A nanobody against a stress-response A/B barrel protein

The starting design is a nanobody whose three CDR loops rest on a helical stretch and a neighbouring strand of its target, a stress-response A/B barrel domain-containing protein from Dikarya. All structures and binding changes here come from a computational model, not from measurement.

Target sequence: MSILHIVMFQFKPSISTTQIHNICTNMLSLSQKCLHPESQQPYVKSYGGGKDTSPEGLQGGLTHAFISEFQSEEDRTYYLQRDPAHLAFVASLDGVVEQVRVMDFESGKF

Starting binder sequence: QVQLQESGGGLVQAGGSLRLSCTYSGQIYPSTKLGWFRQAPGKERETVATIFAYVDITQYADAVKGRFTISRDNAKDTVYLEMNSLKPEDTAVYYCASWDIFIPLSNIDNWGQGTQVTVSS

Backbone model:
Amino acid sequence: MSILHIVMFQFKPSISTTQIHNICTNMLSLSQKCLHPESQQPYVKSYGGGKDTSPEGLQGGLTHAFISEFQSEEDRTYYLQRDPAHLAFVASLDGVVEQVRVMDFESGKF
Amino acid sequence: QVQLQESGGGLVQAGGSLRLSCTYSGQIYPSTKLGWFRQAPGKERETVATIFAYVDITQYADAVKGRFTISRDNAKDTVYLEMNSLKPEDTAVYYCASWDIFIPLSNIDNWGQGTQVTVSS
């Protein structure tokens, strides 16, 4: 059963627009760089991401959002704990992020 | 919450070596860092060395570069500090800590009890 994975960031004020663009590009690239250990094929689907444009004012300071999908809990566990591309990306966020919010869900399960 | 326990401190002569160990238990994440800090009498606690829980990216205080090495063995849930060419100014209580990179360092509240390192001249 597939799992939707939503990540939202607020970047520290000292982080330049160019750095933010690079981080976002790197986040999007994970769908191609993350390879399953058995099949050696991409296993993380991206639905994209971008800068918030909502006029409602309910962002809570978060500025960028990304949506990904795993086909199983096993794939999510590998992504979070062992995938070298994902682990390197997470390390690159040290000192960059003011806040992060993550939500995972199965569509239609309440 | 990660539980932390340091060991390996003691008295050593200047120029000598010590290896500190810190065993950890509990949940760690890709965003988790582990590290060694020290506090000498009358001084503020300072960072000595840090390492990410799942990648070999390390940082060292200038005062210890080239003399100290941080490493980890995730199979044993242990982080190490190899201290070589010890100097009297390395005398301090050494603390192990874990934290998430998304939490300010000033808010770290997950510390070991500390282990005394005393370097005699």

Numbering is sequential along each chain rather than by an antibody scheme. In the binder's CDR1, P30 lies against the target's L80, L87 and V90, and K33 forms a salt bridge with target D94. In CDR2, F52 covers target A91 and D94, while Y54 and V55 meet target L87. In CDR3, I101 sits on target V90, L93 and D94, and F102 on target L93, V97 and V100.

The first step swaps S to W at position 31, in CDR1, and leaves the binder's predicted hold tighter than at the start. Serine only grazes the target's V90, and at this stage so does tryptophan. The indole offers more nonpolar surface, but the contacts do not explain the gain, and binder P30 even loses target L80. W31 is kept.

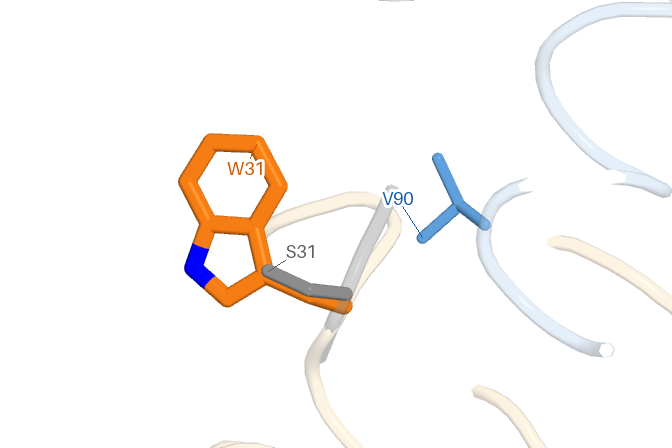
S to W at position 31 beside target V90, with the old side chain gray, the new one orange and target residues blue. Only one of the repeated predictions is pictured each time, with dashes for its possible hydrogen bonds; the description keeps to bonds found in a majority of the models.

For V to I at position 55, in CDR2, the computed binding verdict is favorable. Valine rests on the target's L87, whereas isoleucine reaches both L87 and A88. The extra carbon probably covers more of this nonpolar helix face, and I55 is carried forward.

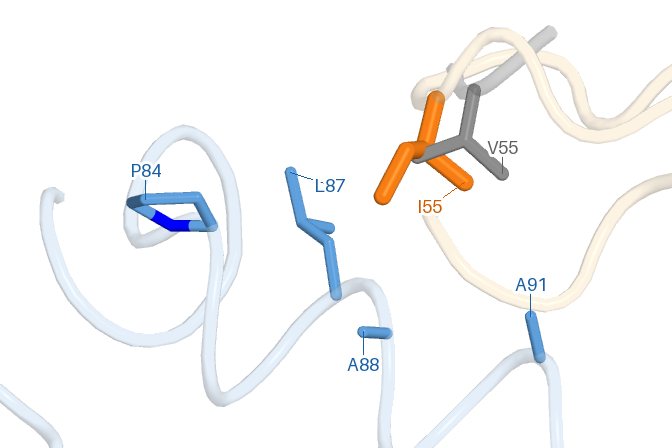
V to I at position 55, with target P84, L87, A88 and A91.

The binder is next modified by F to E at position 102, in CDR3, and its predicted affinity falls sharply. Phenylalanine lies on the target's L93, V97 and V100, while the glutamate variant cannot be placed reliably. In this design, a charged group apparently cannot make up for the ring's hydrophobic packing. F102 stays.

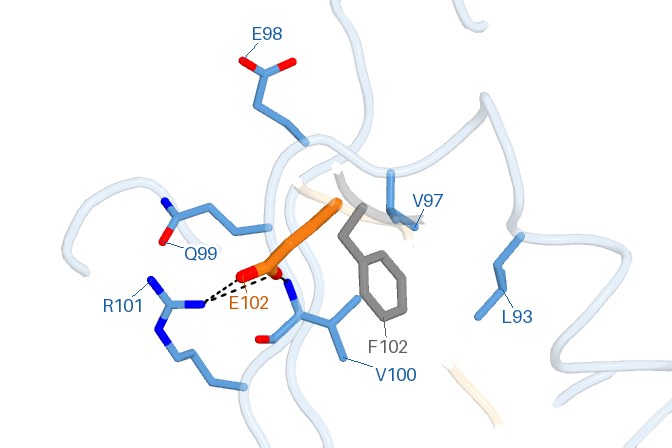
F to E at position 102, with target L93, V97, V100 and R101.

Against the best design so far, I to L at position 28 comes out about equal in modelled binding. Neither isomer makes lasting contact with the target from this CDR1 site, which fits the indifference. I28 is retained.

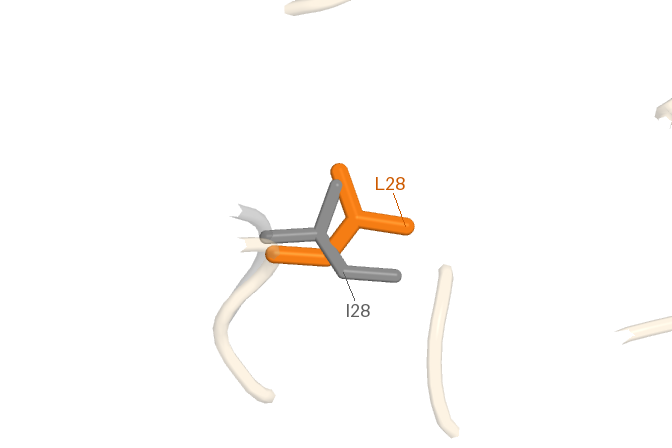
I to L at position 28, with no target residue near enough to draw.

With I to L at position 55, interaction with the target is expected to be strongly disfavored. Leucine keeps the target's L87 but gives up A88. Valine also lacks that contact, so the size of the drop may additionally reflect shape: valine and isoleucine branch next to the backbone, leucine one carbon farther out. I55 remains.

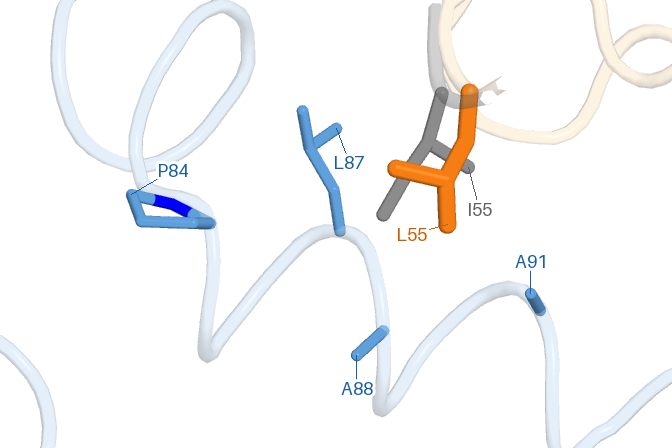
I to L at position 55, with target P84, L87, A88 and A91.

Bearing three CDR3 swaps, F to E at position 102, N to R at 107 and D to E at 109, the binder is predicted to bind far less strongly. No dependable bound arrangement emerges. Of the original residues, only F102 steadily touches the target, so its loss is the likely cause, as the earlier single swap suggests. The set is dropped.

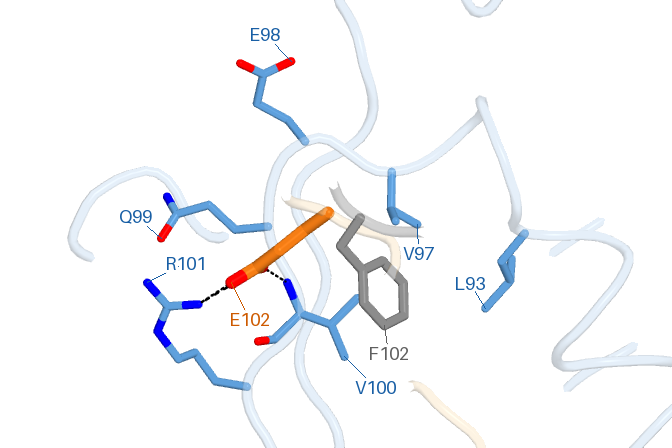
F to E at position 102, with target L93 and V97 through R101.

Swapping I to V at position 57, in CDR2, leaves the computed hold much as it was. Isoleucine skims the target's A91, and the smaller valine settles against it, seemingly too small a change to matter alone. The swap is not adopted at this step.

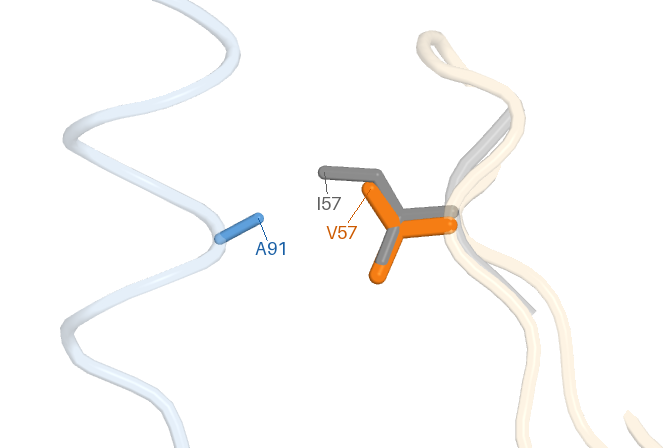
I to V at position 57, with target A91.

For I to N at position 101, in CDR3, the predicted verdict is strongly unfavorable. Isoleucine presses on the target's V90, L93 and D94, and with asparagine the binder's placement becomes uncertain. A polar amide is presumably a poor partner for valine and leucine side chains, which cannot replace its hydrogen bonds to water. I101 stays.

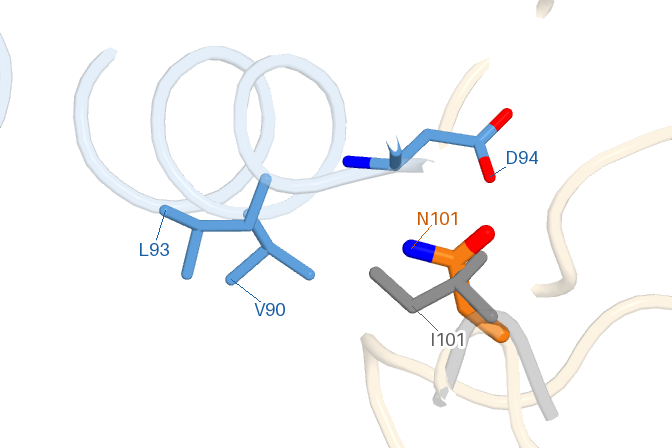
I to N at position 101, with target V90, L93 and D94.

When CDR1 is modified by P to K at position 30, modelled affinity falls steeply. Proline leans on the target's L87, whereas the lysine variant finds no convincing fit. The swap may both loosen the loop and bring a charge to a largely nonpolar patch. P30 is retained.

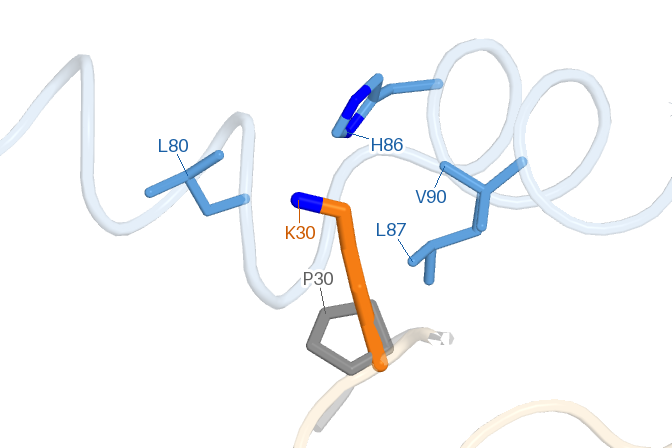
P to K at position 30, with target L80, H86, L87 and V90.

Compared with the best design so far, a variant combining Y to S at position 29, I to V at 57 and N to R at 107 ranks higher for predicted binding. V57 again settles on the target's A91, while positions 29 and 107 have no persistent target contact before or after. Elsewhere, binder P30 gains target L80, H86 and V90, and binder I101 loses V90, suggesting that the loops sit a little differently. No single swap can take the credit, and all three are carried forward.

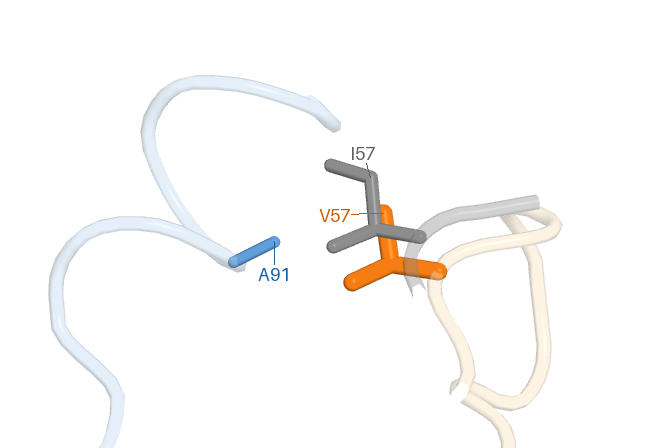
I to V at position 57, one of this step's swaps, with target A91.

With F to E at position 102 made in this new background, the interaction is computed to be favored. Here phenylalanine touches the target's V97 and V100 but no longer L93. Glutamate instead lies along target Q99, hydrogen-bonds to the backbone of V100 and forms a salt bridge with R101. The preceding swaps may have left the ring less to contribute while bringing these polar partners within reach. A swap that was very costly earlier now helps, and E102 is kept.

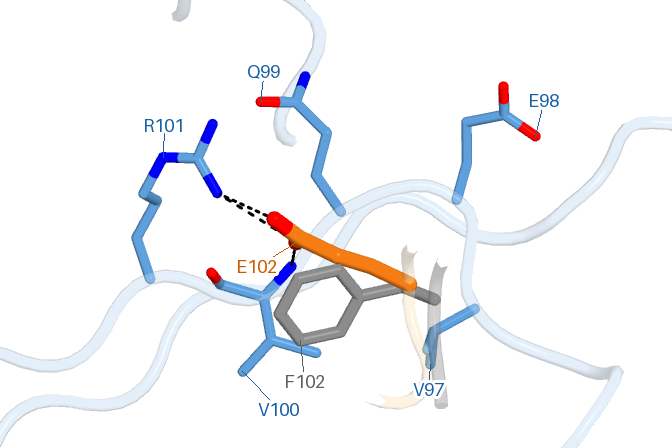
F to E at position 102, with target V97, E98, Q99, V100 and R101.

Carrying P to A at position 30, the binder is expected to bind less strongly. Proline now spans the target's L80, H86 and V90, while alanine reaches only V90. As with lysine, losing the ring probably costs both packing and loop stiffness. P30 stays.

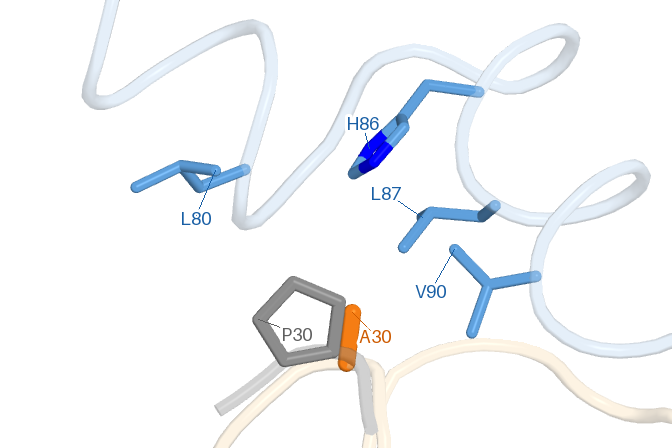
P to A at position 30, with target L80, H86, L87 and V90.

Swapping K to N at position 33, in CDR1, leaves the predicted hold far looser. Lysine lies against the target's D94 and pairs with its charge, and the asparagine variant has no trustworthy placement. Shorter and neutral, asparagine cannot form that salt bridge, which appears to anchor the binder. K33 remains.

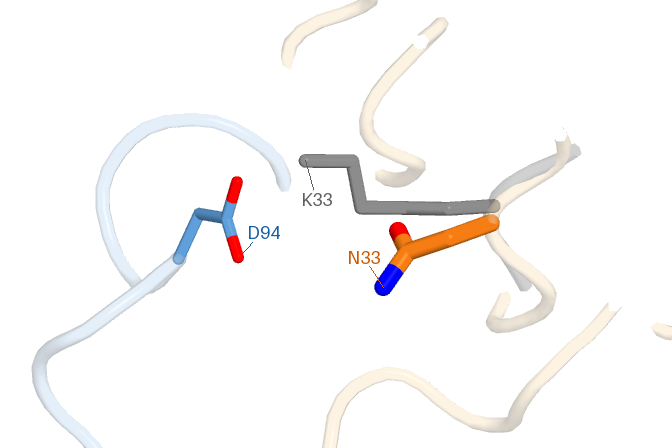
K to N at position 33, with the variant laid onto the earlier design's pose beside target D94.

For F to Y at position 52, in CDR2, the modelled verdict is heavily unfavorable. Both rings cover the target's A91 and D94, and tyrosine adds a hydrogen bond to D94. However, binder K33 stops packing against D94, and binder V57 leaves A91. The hydroxyl seems to disturb its neighbours by more than its bond repays, so F52 is retained.

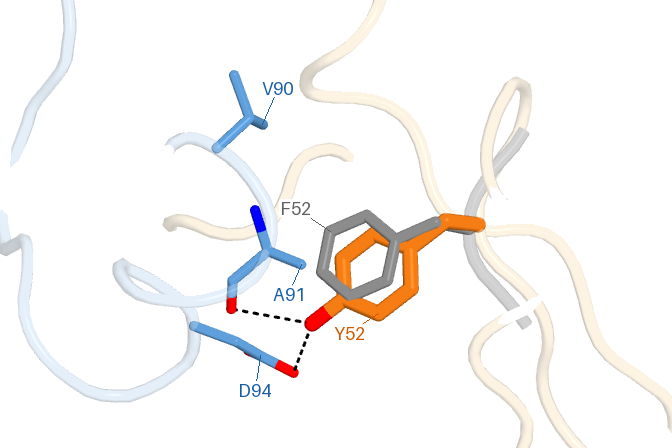
F to Y at position 52, with target V90, A91 and D94.

The next step modifies CDR2 by Y to L at position 54, and predicted affinity holds roughly steady. Either side chain contacts the target's Q81 and L87, and binder P30 regains L87 with no clear benefit. Nonpolar bulk appears sufficient here, with or without an aromatic ring. Y54 stays.

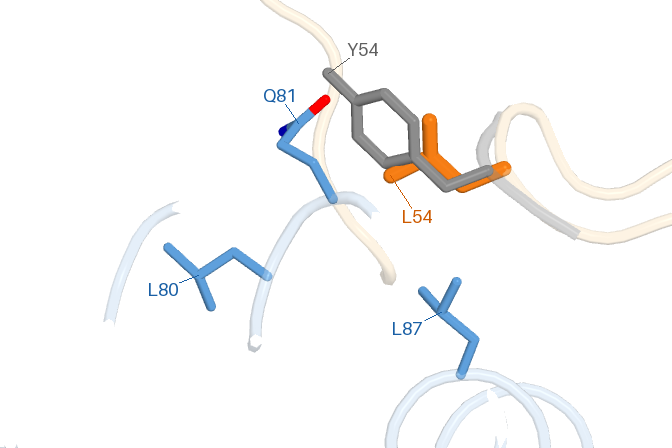
Y to L at position 54, with target L80, Q81 and L87.

Set against the best design so far, V to Y at position 57 ranks far lower for computed binding. Valine sits on the target's A91, whereas tyrosine merely brushes A91 and D94. Binder I55 also shifts from target A88 to A91, and binder I101 loses D94. The ring is probably too large for a site that accepts valine or isoleucine, and V57 remains.

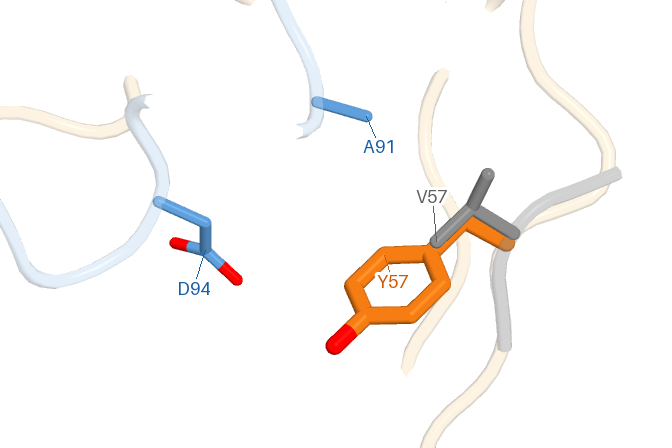
V to Y at position 57, with target A91 and D94.

The best design overall carries S29, W31, I55, V57, E102 and R107. It is predicted to bind far better than the start, with a confidently modelled interface in which W31 now nestles against the target's F9, V90, L93 and V100.

Final binder sequence: QVQLQESGGGLVQAGGSLRLSCTYSGQISPWTKLGWFRQAPGKERETVATIFAYIDVTQYADAVKGRFTISRDNAKDTVYLEMNSLKPEDTAVYYCASWDIEIPLSRIDNWGQGTQVTVSS

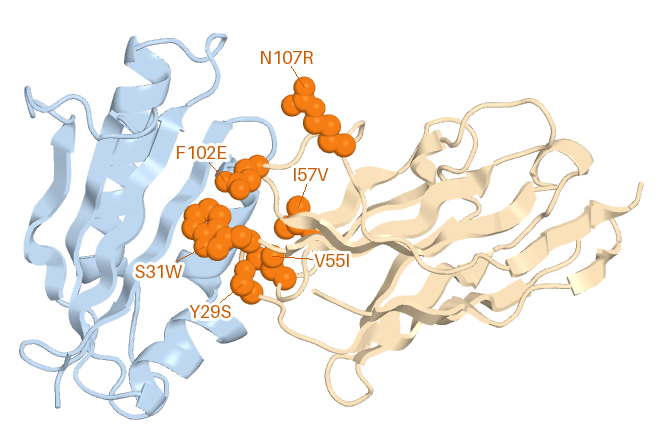
The whole final complex, with the target pale blue, the binder pale orange and side chains that differ from the start as orange spheres.

Against this target, the predictions favor closely fitted nonpolar side chains along the helical face: proline at binder position 30, tryptophan at 31, phenylalanine at 52, isoleucine at 55 and 101, and a compact branched residue at 57. Position 54 accepts tyrosine or leucine. Charge is favored where it has a partner, with K33 facing the target's D94 and E102 facing its R101, although the glutamate helps only in the design already carrying S29, V57 and R107. The predictions disfavor trading K33 or I101 for asparagine, replacing P30 with lysine or alanine, moving the branch at 55, and placing tyrosine at 52 or 57, even where it adds a hydrogen bond.